# Minibinder variants against acetophenone carboxylase

The starting design is a helical, 94-residue minibinder that has no reliably predicted position on its target, acetophenone carboxylase from Pseudomonadota.

Target sequence, possibly a single domain: MSKRISPTLNLDDKAGRQFICCASCGAGLVEFGGETHWKDNVPVKVSAVAGLHGWSKSVQPDLQLREFSCPECGHLLDSETGLPEDPYLYDVVNP

Starting design: SKEFYNFDEEKDIKKIDELYEKLIDAESEEEIQKVLDYVRDNYDELLKLRIDLKNYLQDVKQDPDASEEEIQDLLFAHFKLDEILIYYRRRKNQ

Computed backbone of the complex, before any changes:
Amino acid sequence: MSKRISPTLNLDDKAGRQFICCASCGAGLVEFGGETHWKDNVPVKVSAVAGLHGWSKSVQPDLQLREFSCPECGHLLDSETGLPEDPYLYDVVNP
Amino acid sequence: SKEFYNFDEEKDIKKIDELYEKLIDAESEEEIQKVLDYVRDNYDELLKLRIDLKNYLQDVKQDPDASEEEIQDLLFAHFKLDEILIYYRRRKNQ
Repeated sequence: MSKRISPTLNLDDKAGRQFICCASCGAGLVEFGGETHWKDNVPVKVSAVAGLHGWSKSVQPDLQLREFSCPECGHLLDSETGLPEDPYLYDVVNP
Repeated sequence: SKEFYNFDEEKDIKKIDELYEKLIDAESEEEIQKVLDYVRDNYDELLKLRIDLKNYLQDVKQDPDASEEEIQDLLFAHFKLDEILIYYRRRKNQ
């Protein structure tokens, strides 16, 4: 059984185990319920936010854009900003 | 794709802009704390708004009629909302 849990993620039952999967291609990203978050298990592209037109009032001048993509199909799964030392924003998955 | 977001460009960008301006223009700890209280009280809705904005922006980028200005406005709203949430998280952990 497959259940959509966000615009880019499904929760799939496979042989009695649950996986968080890319909603676009079905690739398994991580087993649900474990210690590892899916954001720690996919490619991330990091770029600087500095220099964007109109972005002169940033509270945090070293801000980075992080883009998380499916390793199999490349579909963008999530994006966030953060300082280089910050952990990822581990959003709640609602099964 | 539209089944997974509820985003009103004019209303929701204005909401994000107003919250962001209150944060960066704050001149006292009292003003900052009012922003943090609002974020705390609306945290789940702001997280959902973040997801909705991201998905809306993805659809707009695929629309051949979308302007670069519209895309930039949405991208900046995305950055502003993330900065607010990061600021809140860091202050909460102090």

All structures and effects on binding described here are computed rather than measured. Each variant is made from, and compared with, the best design so far, called the parent sequence. Residues belong to the binder unless marked as the target's.

## 1. p.Lys54Glu

This mutation reverses a charge on helix 2, where Lys54 has no assignable partners. With p.Lys54Glu introduced, predicted affinity holds about steady. The binder's placement remains uncertain, so the result says little about this position, and Lys54 stays.

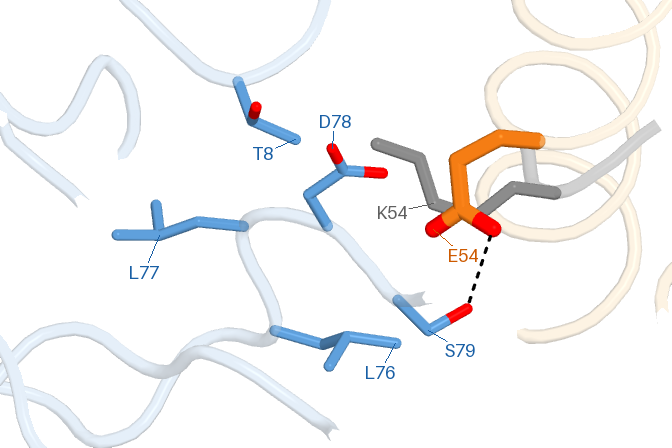
p.Lys54Glu, with the old side chain in gray, the new in orange, and target Thr8 and Leu76 to Ser79 in blue. Only one of the repeated predictions is pictured each time, with dashes for its possible hydrogen bonds; the text counts only contacts that most of the models share.

## 2. p.Phe79Val

Phe79 on helix 3, whose contacts are likewise unknown, becomes a smaller, branched residue. If p.Phe79Val is made, the binder is expected to bind better. It now takes up a defined position, with Val79 against target Val49 and Trp55. Phenylalanine may be too bulky for this hydrophobic patch. The mutation is carried forward.

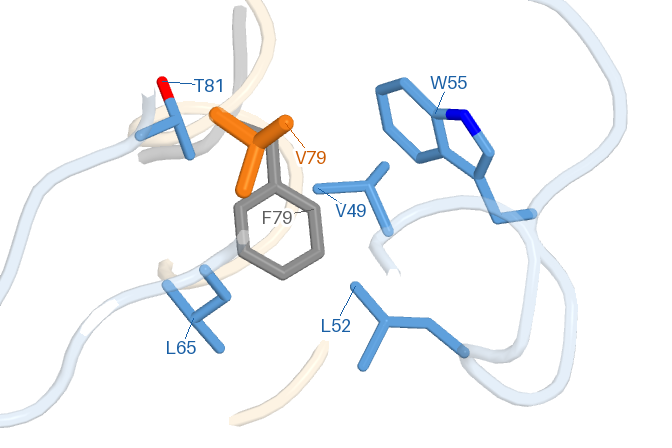
p.Phe79Val among target Val49, Leu52, Trp55, Leu65 and Thr81.

## 3. p.Tyr20His

Tyr20 on helix 1 rests on target Trp55 and hydrogen-bonds to the backbone of target Lys57. Judged against the parent sequence, p.Tyr20His improves predicted binding and is kept.

His20 only grazes target Trp55, Lys57 and Val59, so its own contacts do not explain the gain. The smaller ring may let the binder resettle: Glu83 and Ile86 now lean on target Gln60, and Arg89 forms a salt bridge with target Asp86, although Asp25 loses its bridge to target Lys57.

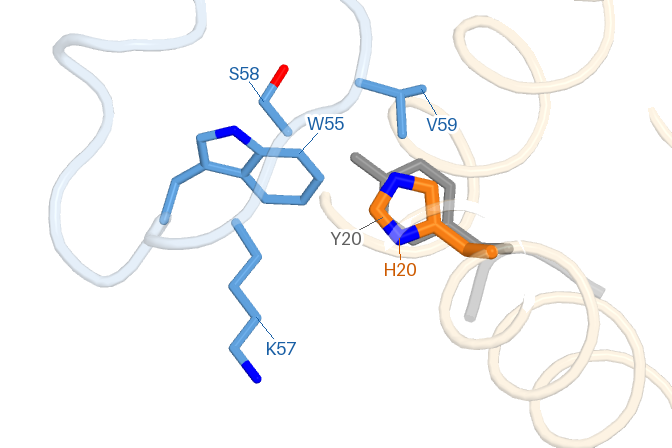
p.Tyr20His beside target Trp55, Lys57, Ser58 and Val59.

## 4. p.Asp59Asn

Asp59 on helix 2, which just brushes target Pro7, becomes a neutral amide. The variant is predicted to associate about as readily as the parent sequence. Asn59 makes fuller contact with that proline to no evident benefit, and is not adopted.

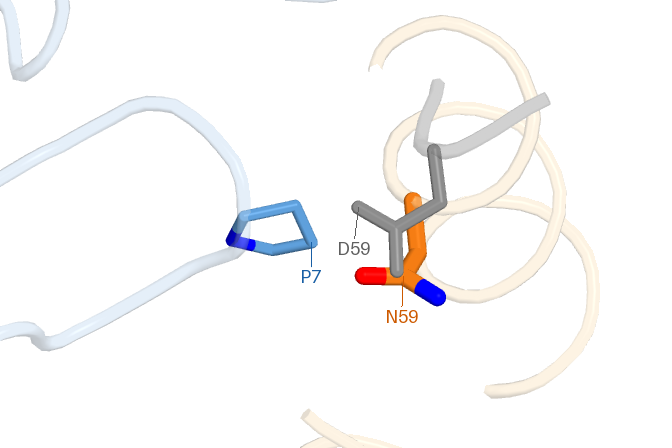
p.Asp59Asn next to target Pro7.

## 5. p.Val79Asn/p.Glu83Gln

On helix 3, Val79 touches target Val49 and Trp55. Glu83 lies along target Ser58 to Gln60, hydrogen-bonding to the serine and to the backbone of target Val59. As far as modelled binding goes, the pair is severely detrimental and is discarded.

The binder can no longer be placed reliably. A polar amide on the hydrophobic patch could be responsible, as could weaker hydrogen bonding without the carboxylate.

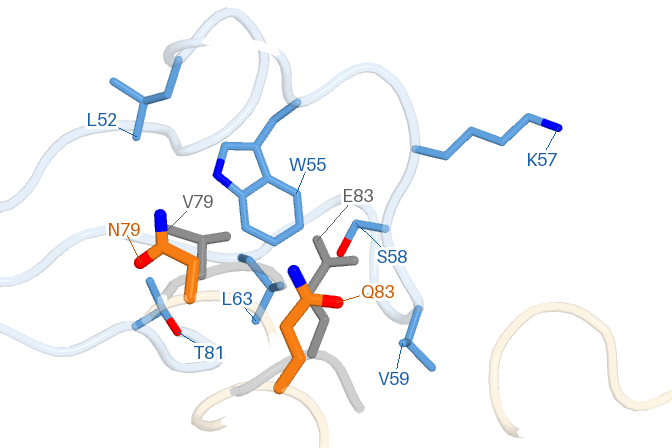
p.Val79Asn/p.Glu83Gln near target Leu52, Trp55, Ser58, Val59 and Leu63.

## 6. p.Ile86His

Ile86 on helix 3 sits against target Gln60 and Leu83. The mutation to histidine is computed to be unfavorable for binding. His86 trades both partners for target Leu63, and the salt bridge from Arg89 to target Asp86 disappears. A polar ring probably matches target Leu83 less well than an aliphatic chain does. Ile86 stays.

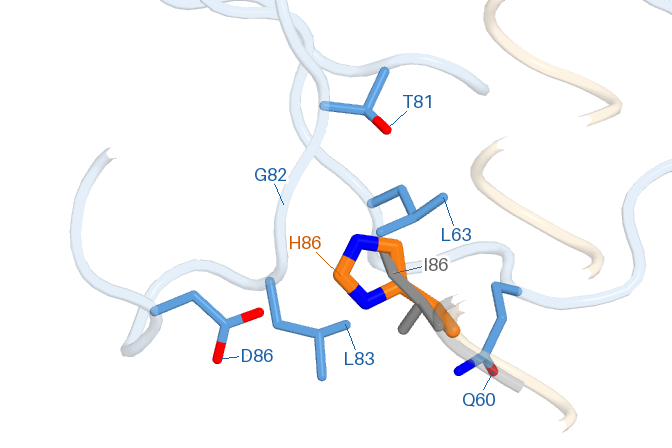
p.Ile86His with target Gln60, Leu63, Leu83 and Asp86.

## 7. p.Phe4Val/p.Phe76Leu/p.Glu83Arg/p.Ile86Asn

Phe4, in a loop, lies along target Arg4 to Pro7. On helix 3, Phe76 covers target Leu52, Gly54 and Trp55, Glu83 engages target Ser58 to Gln60, and Ile86 meets target Gln60 and Leu83. With all four mutations introduced, predicted affinity falls sharply, and the set is dropped.

No dependable binding geometry remains. Losing aromatic surface, reversing a charge and making a hydrophobic position polar are all plausible causes that this variant cannot separate.

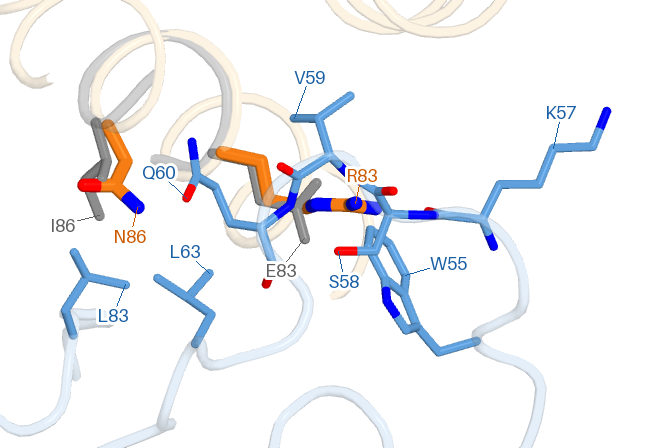
p.Glu83Arg/p.Ile86Asn, with the variant overlaid on the parent sequence's pose, near target Ser58, Val59, Gln60 and Leu83.

## 8. p.Ile24Val/p.Val79Ile

Ile24 on helix 1 contacts target Lys57 to Val59, while Val79 contacts target Val49 and Trp55. If both mutations are made, the binder is expected to bind far better. This becomes the parent sequence.

Both positions keep their partners. Elsewhere, Ser1 reaches target Arg4 and Pro7 and Asp25 regains its salt bridge to target Lys57, while hydrogen bonds from Glu83 to target Ser58 and from Arg90 to target Gln60 are lost. Isoleucine may fill the patch better than valine without phenylalanine's bulk, but neither mutation is tested alone.

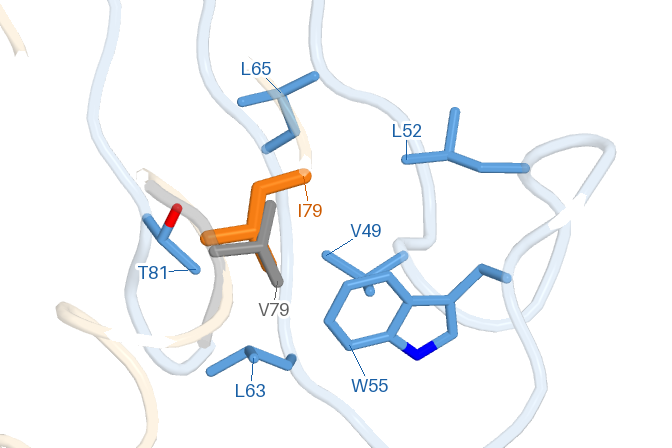
p.Val79Ile among target Val49, Leu52, Trp55, Leu63 and Leu65.

## 9. p.Ile86Val

Ile86 now lies against target Gly82 and Leu83. Relative to the parent sequence, p.Ile86Val diminishes predicted binding and is not kept. Val86 retains target Leu83 but exchanges target Gly82 for Gln60, and Ser1 loses its contacts. The site seems to prefer a longer aliphatic side chain.

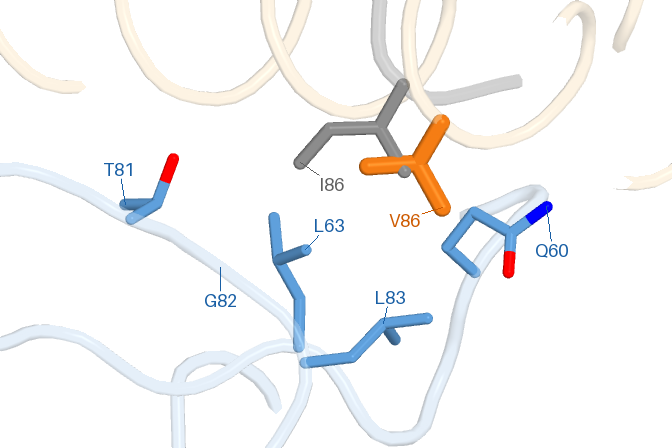
p.Ile86Val near target Gln60, Gly82 and Leu83.

## 10. p.Glu83Asp

Glu83 touches target Ser58 to Gln60 and Leu63, with hydrogen bonds to the backbone of target Val59 and Gln60. Shortening it to aspartate is predicted to be roughly neutral for binding. Asp83 preserves those bonds and adds others to target Gln60, while Val24 loses some packing. Either acid appears to suit this target loop, and Glu83 stays.

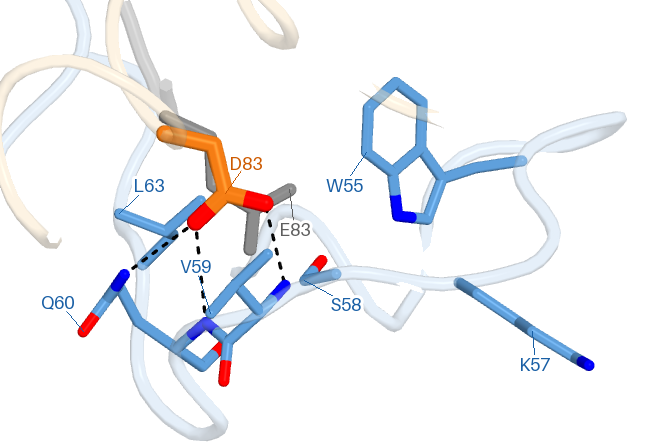
p.Glu83Asp beside target Ser58, Val59, Gln60 and Leu63.

## 11. p.Lys54Asn

In the current parent sequence, Lys54 forms salt bridges with target Asp78 and Asp91. With asparagine in its place, computed affinity falls, so lysine is retained.

Asn54 offers only a hydrogen bond to target Asp78, which suggests that this acidic patch favors a positive charge. The earlier p.Lys54Glu probably shows no cost because the starting design has no settled interface to disrupt.

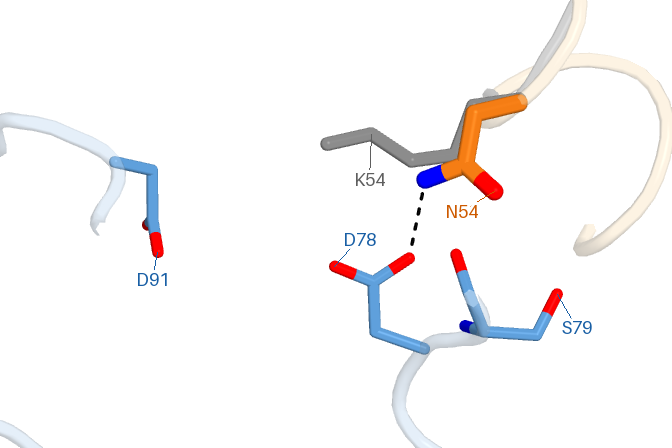
p.Lys54Asn facing target Asp78, Ser79 and Asp91.

## 12. p.Phe76Asp

Here a short acid replaces the ring that covers target Leu52, Gly54 and Trp55. If this change is made, the binder is expected to bind far worse. Asp76 only skims target His53 and Trp55, probably giving up hydrophobic packing while placing a charge beside a nonpolar surface. The variant is rejected.

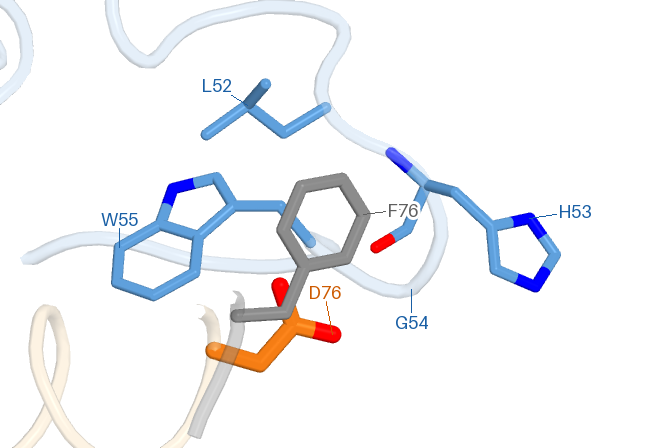
p.Phe76Asp opposite target Leu52, His53, Gly54 and Trp55.

## 13. p.Phe4Trp/p.Asn55Phe/p.Gln58Met/p.Ile86Leu

Phe4 lines target Arg4 to Pro7. On helix 2, Asn55 touches target Pro7 and Gln58 touches target Pro7 and Thr8. Ile86 meets target Gly82 and Leu83. Judged against the parent sequence, the combination improves modelled binding, and all four mutations are carried forward.

Trp4 keeps the same partners, Phe55 spans target Pro7 and Thr8, Met58 reaches target Leu76 to Ser79, and Leu86 contacts target Gln60 and Leu83. Lys61 also gains a salt bridge to target Glu67. The added nonpolar surface on helix 2 may help, though no single mutation can be credited from this variant.

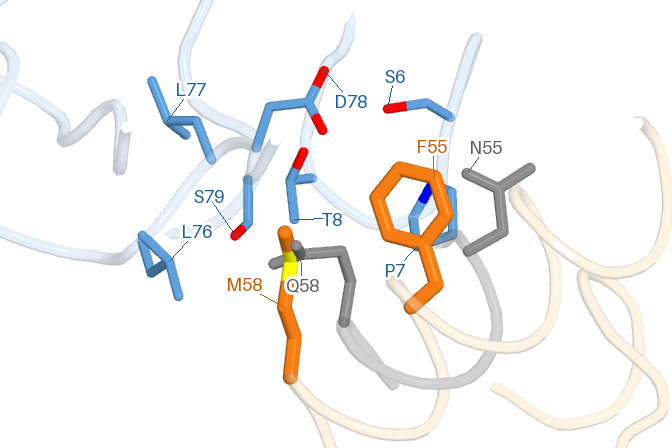
p.Asn55Phe/p.Gln58Met with target Ser6 to Thr8 and Leu76 to Ser79.

## 14. p.Phe55Ile

Phe55, lying across target Pro7 and Thr8, becomes a smaller aliphatic residue. The variant is predicted to associate less readily than the parent sequence and is set aside. Ile55 reaches only the proline, and Met58 slips off target Asp78 and Ser79. A broad aromatic face, a common partner for proline, seems to matter beyond hydrophobicity alone.

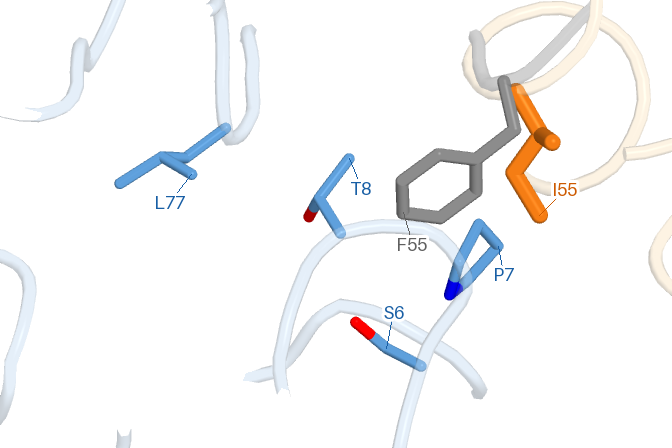
p.Phe55Ile near target Ser6, Pro7, Thr8 and Leu77.

## 15. p.Phe76Ser

Phe76, still seated on target Leu52, Gly54 and Trp55, becomes small and polar. For predicted binding, the change is detrimental, and Phe76 stays. Ser76 scarcely reaches target Trp55, and Gln72 loses its hydrogen bond to the backbone of target His53. Since serine is uncharged, losing the ring appears costly in itself, and aspartate's charge may add to that penalty.

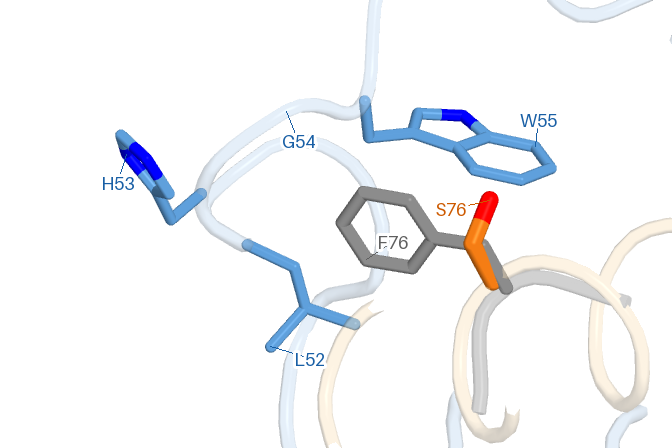
p.Phe76Ser opposite target Leu52 to Trp55.

## 16. p.Trp4Phe

Trp4, which runs along target Arg4 to Pro7, returns to phenylalanine. The mutation is computed to be favorable for binding and is kept.

Phe4 touches the same residues, so its partners do not explain the gain. The smaller ring may ease nearby packing, as Ser1 regains target Pro7 and Phe55 shifts from target Thr8 to Ser6. Variant 13 therefore probably improves despite its tryptophan.

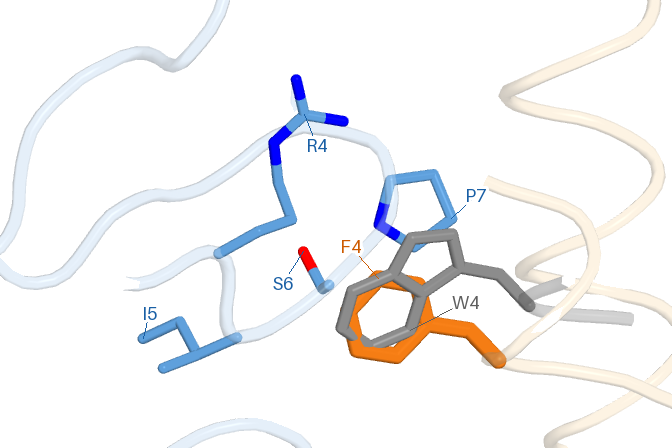
p.Trp4Phe along target Arg4, Ile5, Ser6 and Pro7.

## What the target wants from a binder

Variant 16 is the best design overall and is predicted to bind far better than the start. It carries p.Tyr20His/p.Ile24Val/p.Asn55Phe/p.Gln58Met/p.Phe79Ile/p.Ile86Leu.

Final sequence: SKEFYNFDEEKDIKKIDELHEKLVDAESEEEIQKVLDYVRDNYDELLKLRIDLKFYLMDVKQDPDASEEEIQDLLFAHIKLDEILLYYRRRKNQ

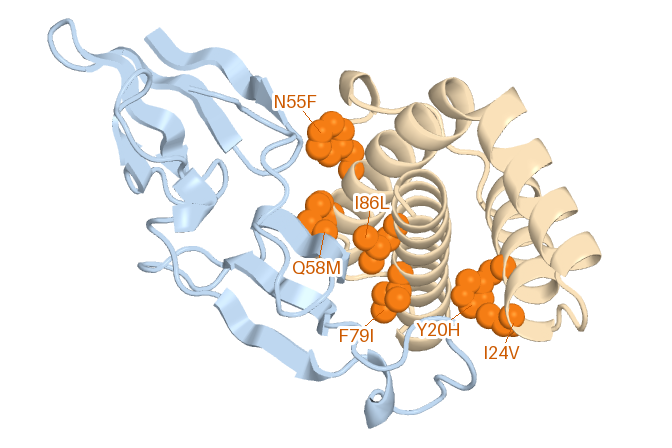
The final complex, with the target in pale blue, the binder in pale orange, and side chains that differ from the start as orange spheres.

The predictions favor a hydrophobic anchor from helix 3 around target Trp55, with phenylalanine at binder position 76 and a branched aliphatic residue at 79. Further along that helix, either acid at 83 can bond to the backbone of target Val59 and Gln60, and isoleucine or leucine at 86 suits target Leu83. On helix 1, histidine is preferred to tyrosine at 20.

On helix 2, they favor lysine at 54 for target Asp78 and Asp91, and an aromatic ring at 55 for target Pro7. In the nearby binder loop, phenylalanine is preferred to tryptophan at 4. Val24, Met58, Ile79 and Leu86 are supported only as parts of combined changes.

The predictions argue against small polar or acidic residues at 76, phenylalanine at 79, histidine or valine at 86, isoleucine at 55, and removing the positive charge at 54. A polar residue at 79 and loss of the acid at 83 also look risky, although both are tested only alongside other mutations.